The target is a peptidylprolyl isomerase from Alphaproteobacteria, a member of the enzyme class that interconverts the cis and trans forms of peptide bonds preceding proline. The site considered here combines a helix and the loop leading into it with a second loop and short helical segment from farther along the chain. The binder is a helical miniprotein of 66 residues.

Target sequence: MLARIYTDLGNFVISFATSRAPVTCHYFLEIVRAGAFDHSSIFRIVNATNGEFRAETPIHIMQCGFNDTRAPFARTIAHESTQLTGLRHKKWTVSAAREGLGEVYPSFFICMEDEPELDFGGKRHPDGGGFAAFGKITDGFDVLESIYARAGSKEYLTQKIAIANATLVNGHPS

Starting binder sequence: MELSAEELLEAARRYVELFREVKGEKKTMELYYEDFKAIFEELNADSEEVKEVLEEFKEVIEEYER

In silico complex, binder last:
């Protein structure tokens, strides 16, 4: 299962690991099918120099969707930890943003480097459960690197990069 | 193109086996059961294999109490 994300700076493609993380994949596929990523954004970029939250455990990510933990579709789902799925946070891994364990909202992030501290037992989240990786980038790498280079001095972007929509696509990346 | 009942069934079987090996919190395991059950219902999947795996889930969860 593939989704294409359309941004003002180009598009990228997510491959969903549905056989590994079916609950998390089902949640995000529901959002794509509903058109509920329409008019969302890339709103947060964390790099080597701008980390301000939990900076003792640095990460390199790009966060997409809605910056609102109470947005429509926010709910608790089963937490599909990297221990259960075998999906580790490597460069290009796509993972679910969350508050507490399993408390997801319509936001995902993309690993721009290997991020072992986001795995189960890692130090990034204080509850030790890590984040639920559910997919990987399979197309649009240059687009994502270009967007990543737009990081500011703060993690949250002052000028968000618009996401017009997301669509399900066939199994052939373009 | 969509999550298939076969994919979900294979994942459920794998999770049951993993939960037998890895101790976790009971409420977390109950969320797995409820989420798998709800997705099977959405897919209109009610085969004997689906009923069997959901029963295995419940059995594993009950063992975590002991």
């Amino acid at each position: 299962m593939l989704a294409r994300i359309y941004t003002d700076l180009g598009n990228f493609v997510i491959s969903f690991a549905t056989s590994r993380a079916p609950v998390t994949c089902h949640y995000f596929l529901e959002i794509v099918r509903a058109g509920a990523f329409d008019h969302s954004s890339i709103f947060r970029i964390v790099n080597a120099t701008n980390g301000e939250f939990r900076a003792e455990t640095p990460i390199h990510i790009m966060q997409c969707g809605f910056n609102d933990t109470r947005a429509p579709f926010a709910r608790t789902i089963a937490h599909e930890s990297t221990q259960l799925t075998g999906l580790r946070h490597k460069k290009w891994t796509v993972s679910a943003a969350r508050e507490g364990l399993g408390e997801v909202y319509p936001s995902f992030f993309i690993c721009m480097e290997d991020e072992p501290e986001l795995d189960f037992g890692g130090k990034r989240h204080p509850d030790g459960g890590g984040f639920a990786a559910f997919g990987k980038i399979t197309d649009g790498f240059d687009v994502l690197e270009s967007i990543y280079a737009r990081a500011g001095s703060k993690e949250y972007l002052t000028q968000k990069i618009a996401i017009a929509n997301a669509t399900l696509v066939n199994g052939h990346p373009s | 193109m969509e999550l298939s009942a076969e994919e979900l069934l294979e994942a459920a079987r794998r999770y049951v086996e993993l939960f037998r090996e890895v101790k976790g919190e009971k409420k977390t395991m109950e969320l797995y059961y409820e989420d798998f059950k709800a997705i099977f219902e959405e897919l209109n999947a009610d085969s004997e294999e689906v009923k069997e795996v959901l029963e295995e889930f419940k059995e594993v969860i009950e063992e975590y109490e002991r």

At the start, binder Leu3, Leu8, Ala11 and Phe36 gather around target Pro22, while binder Ile39 lies against target Val23 and His26. Binder Leu18, Phe19, Leu31 and Tyr32 cover the second patch, around target Ala78 and Leu84. Hydrogen bonds, several of them to the target's main chain, accompany both groups. All structures and effects described here come from computational prediction, and none has been confirmed by experiment. Each new design is made from, and compared with, the working design, meaning the best one so far.

The first design, I39N/E42M, is strongly disfavored by the calculation. Binder Ile39 offers a branched hydrocarbon to target Val23 and His26, and binder Glu42 hydrogen-bonds to that histidine. The substitutions make the nonpolar partner polar and the polar partner nonpolar, and no reliable complex emerges. Either could be responsible.

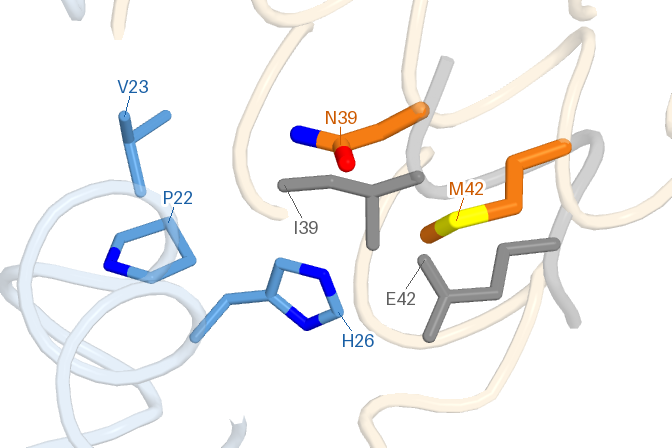
I39N/E42M is shown with old side chains in gray, new ones in orange, and target Pro22, Val23 and His26 in blue. Dashes in these pictures mark polar contacts in a single prediction; the discussion ignores those that don't recur across predictions.

M1Q/E7Q/F36T/I39T is predicted to diminish binding sharply. The binder cannot be placed with confidence, so only the former contacts offer clues. Threonine may be too small and polar to replace binder Phe36 against target Pro22, or binder Ile39 against the same helix. However, the design also alters binder Met1, beside target Met1 and Asn170, and binder Glu7, which hydrogen-bonds to target Thr18.

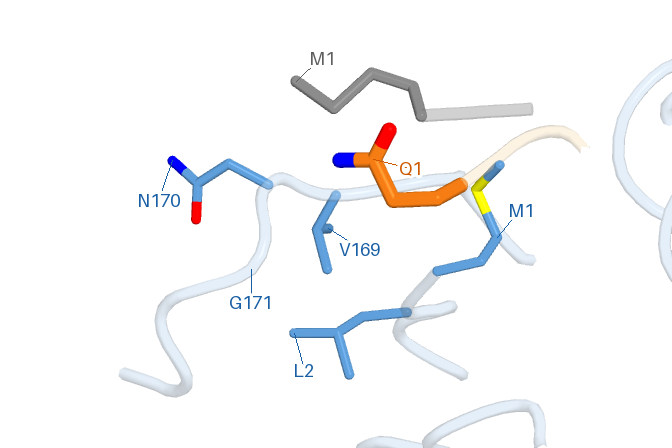
M1Q is overlaid on the earlier pose, near target Met1 and Asn170.

M1E/E2W/D35I/E42Q is expected to hurt badly, and it too lacks a dependable docking. A bulky indole replaces binder Glu2 next to target Met1 and Arg33, and isoleucine cannot reproduce the side-chain hydrogen bond from binder Asp35 to the backbone of target Ala78. The individual costs cannot be separated.

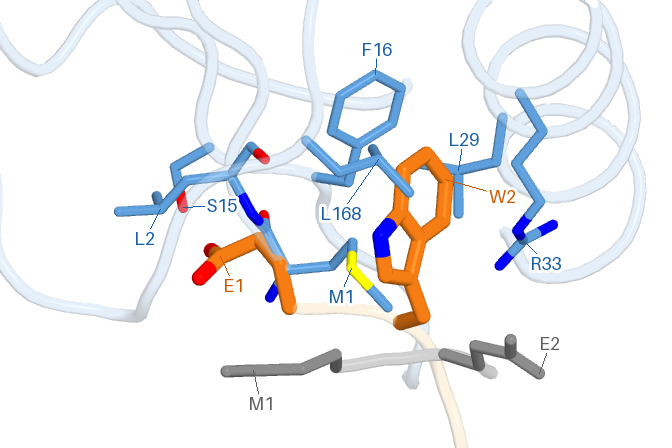
M1E/E2W is overlaid on the earlier pose, near target Met1, Leu29 and Arg33.

T28N is predicted to boost binding greatly and becomes the working design. Binder Thr28, in the second helix, only grazes target Leu101, whereas Asn28 rests against target His79 and hydrogen-bonds to its backbone. An amide reaches farther than threonine's hydroxyl, which plausibly lets it engage this loop. Binder Leu31 also gains contact with target Ile77. The improvement comes even though binder Tyr15 lets go of target Glu80 and binder Tyr32 loses its own bond to the target His79 backbone.

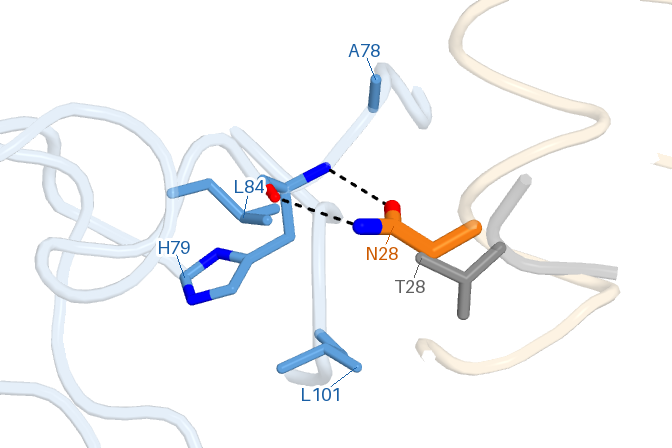
T28N is shown with target Ala78, His79, Leu84 and Leu101.

D35N is predicted to be very harmful. Binder Asn35, like the aspartate, touches target Val23 and hydrogen-bonds to the backbone of target Ala78. Elsewhere, binder Asn28 and Leu31 lose their close fit against target His79 and Ile77, respectively. These modest changes do not readily explain so large a penalty, and the working design keeps Asp35.

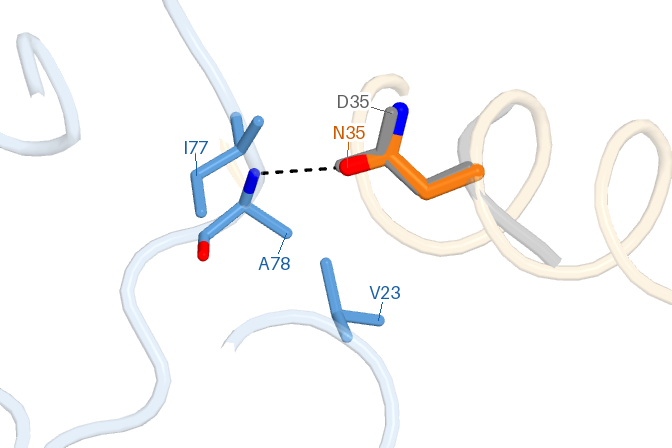
D35N appears beside target Val23, Ile77 and Ala78.

E7Y underperforms in silico by a wide margin. Binder Glu7, in the first helix, hydrogen-bonds to target Thr18 and the backbone of target Ser19, while tyrosine merely leans on the serine. Binder Tyr15 and Tyr32 recover their earlier hydrogen bonds without rescuing the design, which suggests that this polar loop is better served by a carboxylate than by a large ring.

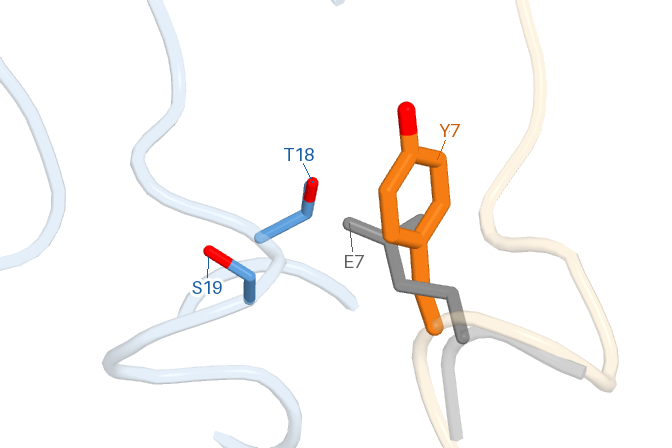
E7Y is shown next to target Thr18 and Ser19.

The calculation heavily disfavors I39S. This lone substitution is enough to leave the binder without a credible bound position. Serine probably offers too little nonpolar surface to cover target Val23 and His26, a reading consistent with the earlier designs containing asparagine or threonine here.

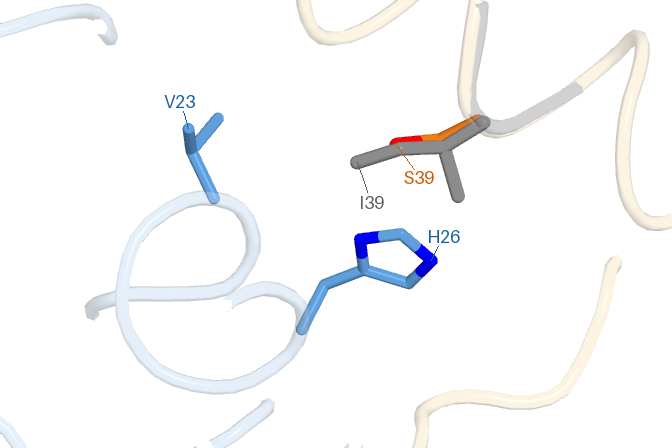
I39S is overlaid on the earlier pose, beside target Val23 and His26.

L18F/Y32H is expected to help, and both substitutions are carried forward. Binder Phe18 keeps leucine's contact with target Leu84 and extends to target Gln83. The smaller binder His32 stays against target Ala78 and Leu84 and hydrogen-bonds to the target His79 backbone. Binder Tyr15 regains target Glu80, although binder Asn28 sits less snugly on the loop. Broader coverage, better hydrogen bonding or both may account for the gain.

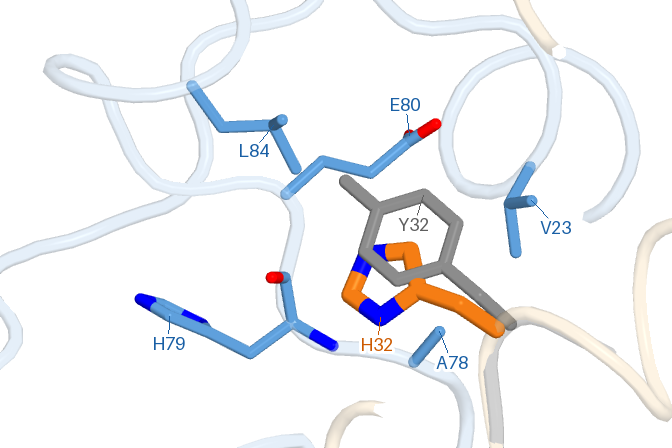
Y32H is shown among target Ala78, His79, Glu80 and Leu84.

V22N is predicted to be harmless, but it offers no advantage and is not kept. Binder Val22 lies in a loop and just brushes target Gln83, and asparagine finds no lasting partner. There appears to be little here to lose.

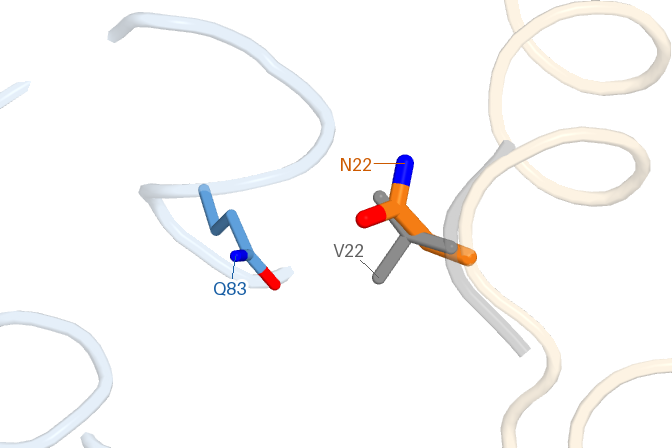
V22N appears with target Gln83.

F18P/E42T is expected to hurt severely. Binder position 18 loses its hold on target Gln83 and Leu84, position 42 loses its hydrogen bond to target His26, and binder Glu7 no longer bonds to target Thr18. Proline, which lacks a backbone amide hydrogen, may also distort the first helix.

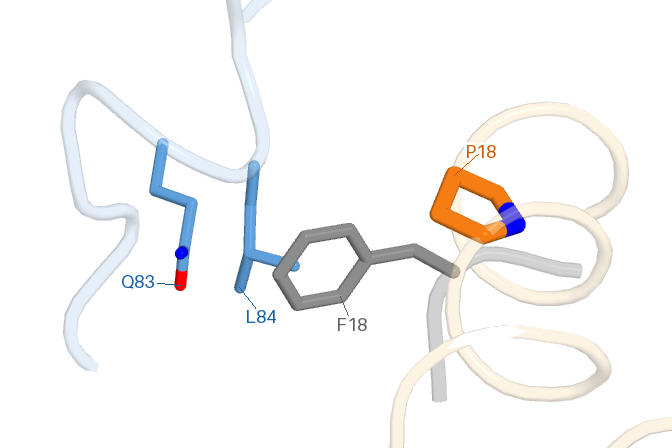
F18P is shown with target Gln83 and Leu84.

E2G/L3V/E7D/Y15T is favored by the calculation and becomes the working design. Binder Val3 touches target His26 as well as Thr18 and Pro22, and binder Asp7 preserves the carboxylate's bond to target Thr18. Binder Gly2 gives up a salt bridge with target Arg33, while binder Thr15 still meets target Leu84 but forfeits tyrosine's hydrogen bonds to target Arg20 and Glu80. Those polar links seem dispensable in this setting, perhaps because binder Arg14, Leu31 and Asp35 now settle against target Arg20, Thr76 and Ala78, respectively.

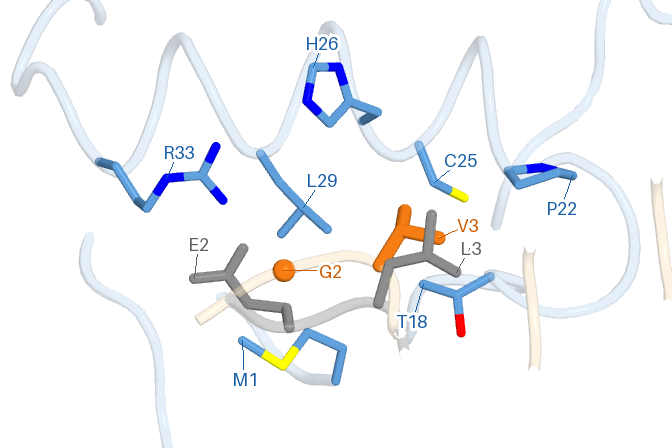
E2G/L3V is shown with target Thr18, Pro22, His26 and Arg33.

I39V is predicted to diminish binding. Valine, one carbon smaller, still reaches target His26 but no longer target Val23. Hydrophobic character alone therefore seems insufficient, since the side chain also needs the length to span both residues. The binder keeps Ile39.

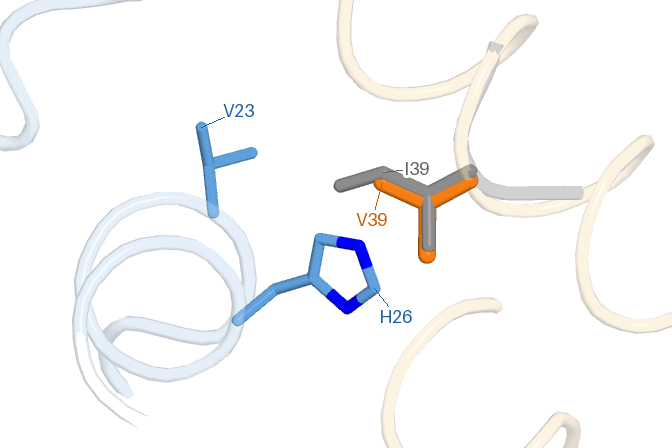
I39V appears beside target Val23 and His26.

V3Y/R14D/L31Y badly underperforms in silico, yielding no trustworthy complex. Binder Arg14 hydrogen-bonds to the backbone of target Ser19 and Arg20 despite the latter's like charge, and a short aspartate cannot donate such bonds. The tyrosines may also be too bulky, one near target Pro22 and the other near target Thr76 and Ala78.

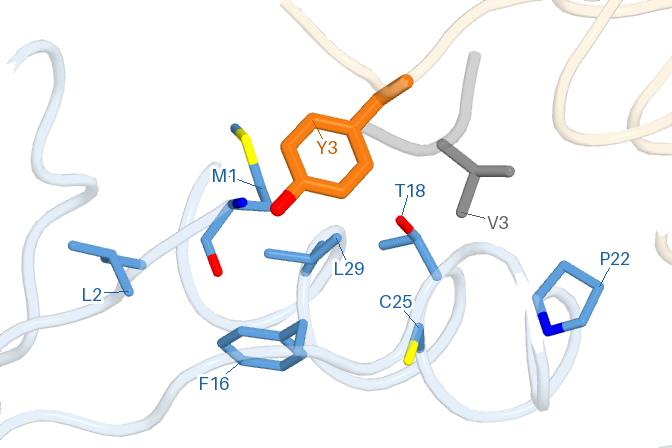
V3Y is overlaid on the earlier pose, among target Thr18, Pro22, Cys25 and Leu29.

M1L/E10N leaves predicted binding essentially unchanged and is not adopted. Binder Leu1 forms a main-chain hydrogen bond to target Arg33, an interaction that does not require leucine. Binder Asn10 loses only glutamate's glancing contact with target Ser19.

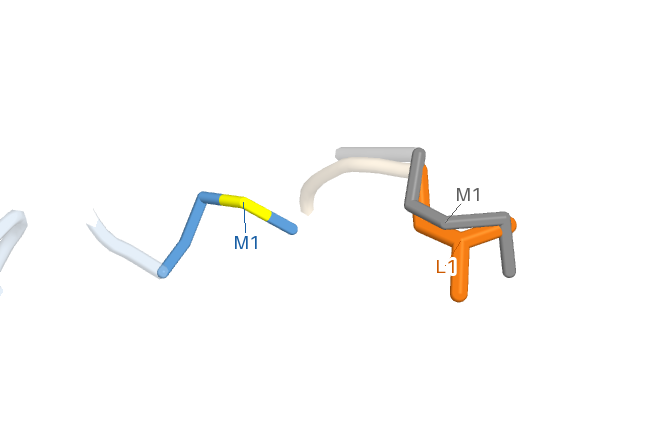
The binder's M1L is shown beside the target's Met1.

A11S/V22G/L31K is predicted to be highly harmful. The binder shifts on the target, and none of the new residues makes a persistent contact. Binder position 11 leaves target Pro22, and position 31 leaves target Thr76 and Ala78. A charged lysine may be a poor substitute for leucine there, though the movement prevents assigning blame.

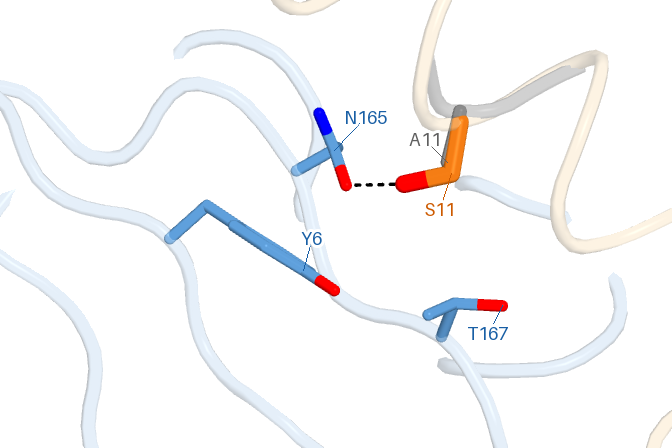
A11S is shown with the old binder overlaid on the new pose, with target Tyr6, Asn165 and Thr167.

F18I/L31E/I39E/E42Q is strongly disfavored by the calculation, which finds no convincing bound arrangement. Carboxylates replace the hydrocarbon of binder Leu31 and Ile39, which face target Ala78 and Val23, respectively, and stripping water from those charges is probably costly. The ring against target Gln83 and Leu84 and the acid beside target His26 are removed at the same time.

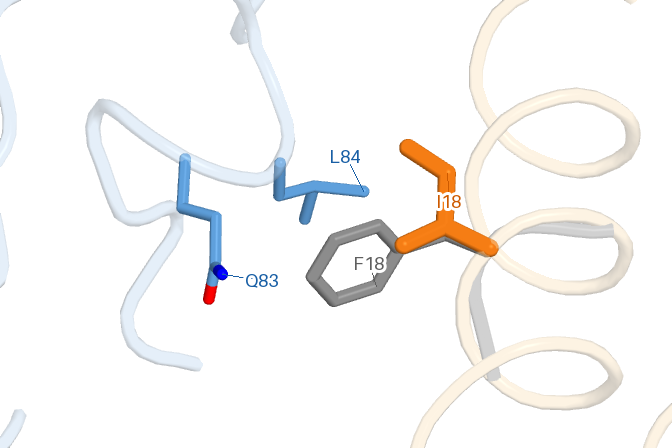
F18I is overlaid on the earlier pose, near target Gln83 and Leu84.

A11G/D35N/F57L outperforms the working design in silico and replaces it. Binder Gly11 only skims target Pro22, binder Asn35 retains the bond to the target Ala78 backbone, and position 57, in the binder's third helix, has no stable target contact before or after. Binder Asn28 now nestles against target His79 and Leu101, and binder Phe36 reaches target Val23, while binder Thr15 and Leu31 release target Leu84 and Thr76. D35N alone is strongly disfavored in an earlier background, so its effect may depend on context, or its companions may outweigh it. Subtle repacking of the helices is possible, but no single substitution can be credited.

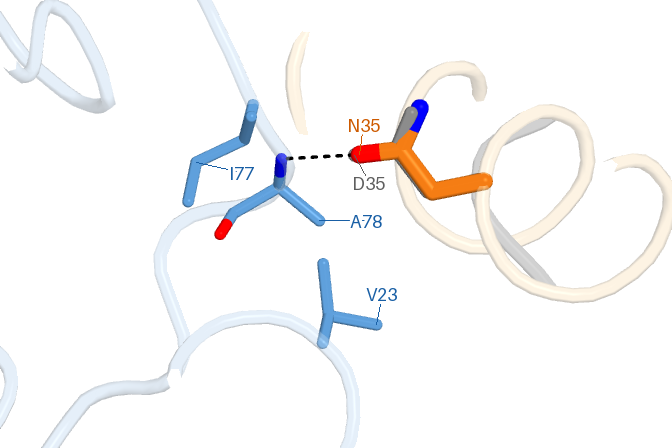
D35N is shown with target Val23, Ile77 and Ala78.

V3Y/E42N is expected to hurt greatly, and the binder's placement becomes uncertain. Binder Val3 fits among target Thr18, Pro22, Cys25 and His26, where tyrosine may lack room. Asparagine may also be too short to replace binder Glu42 in bonding to target His26. Both designs containing Tyr3 fare poorly, although neither isolates it.

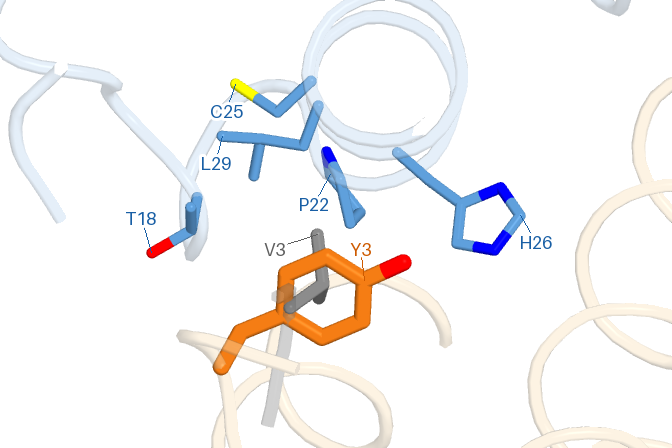
V3Y is overlaid on the earlier pose, with target Thr18, Pro22, Cys25 and His26.

G2R/L8M/F18L is predicted to diminish binding and is set aside. Binder Arg2 brings a positive charge close to target Arg33, making repulsion a plausible cause. Binder Met8 and Leu18 keep the partners of the residues they replace, but binder Asn28, His32 and Phe36 lose their close fit with target His79, Glu80 and Pro22, respectively. New contacts, including binder Met1 with target Leu168, apparently do not compensate.

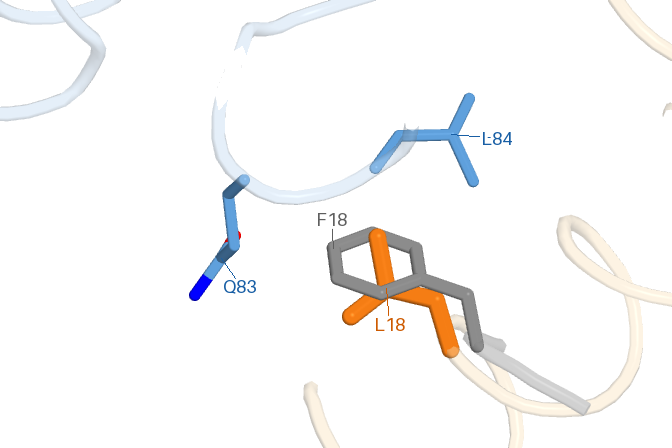
F18L appears beside target Gln83 and Leu84.

The best design overall is therefore the one completed by A11G/D35N/F57L. It differs from the start by E2G/L3V/E7D/A11G/Y15T/L18F/T28N/Y32H/D35N/F57L, has a confidently modelled interface, and is predicted to bind far better.

Final binder sequence: MGVSAEDLLEGARRTVEFFREVKGEKKNMELHYENFKAIFEELNADSEEVKEVLEELKEVIEEYER

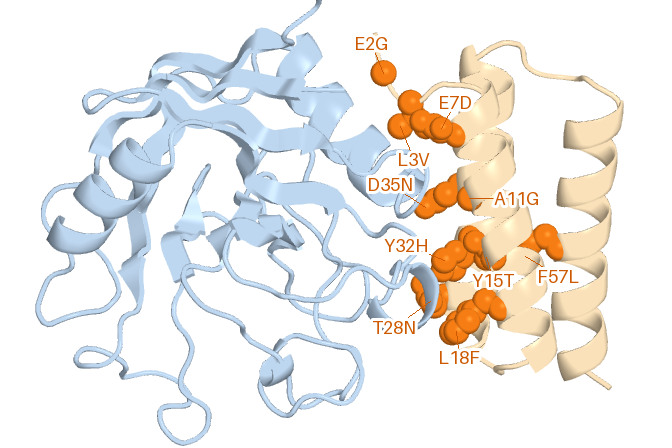
The whole final complex is shown with the target in pale blue, the binder in pale orange, and side chains that differ from the start as orange spheres.

The predictions favor a binder that covers target Pro22, Val23 and His26 with well-sized nonpolar side chains. Binder Ile39 has the clearest support, since even valine falls short, and Val3, Leu8 and Phe36 complete the cluster. Around it, the favored designs keep a carboxylate at binder position 7 for target Thr18, arginine at 14 for the backbone near target Ser19, and glutamate at 42 for target His26, although the last two are never varied alone.

On the second patch, the predictions favor polar side chains that reach the target's main chain. Binder Asn28, the only substitution shown to help by itself, and His32 bond to target His79, while binder position 35 bonds to target Ala78 through aspartate or, in a suitable background, asparagine. Binder Leu31 and Phe18 add nonpolar cover over target Ala78 and Leu84. The calculations argue most directly against small or polar residues at binder position 39 and tyrosine at 7. From combined substitutions, they also caution against a large ring at 3, proline at 18, charge at 31, and a positive side chain at 2 facing target Arg33.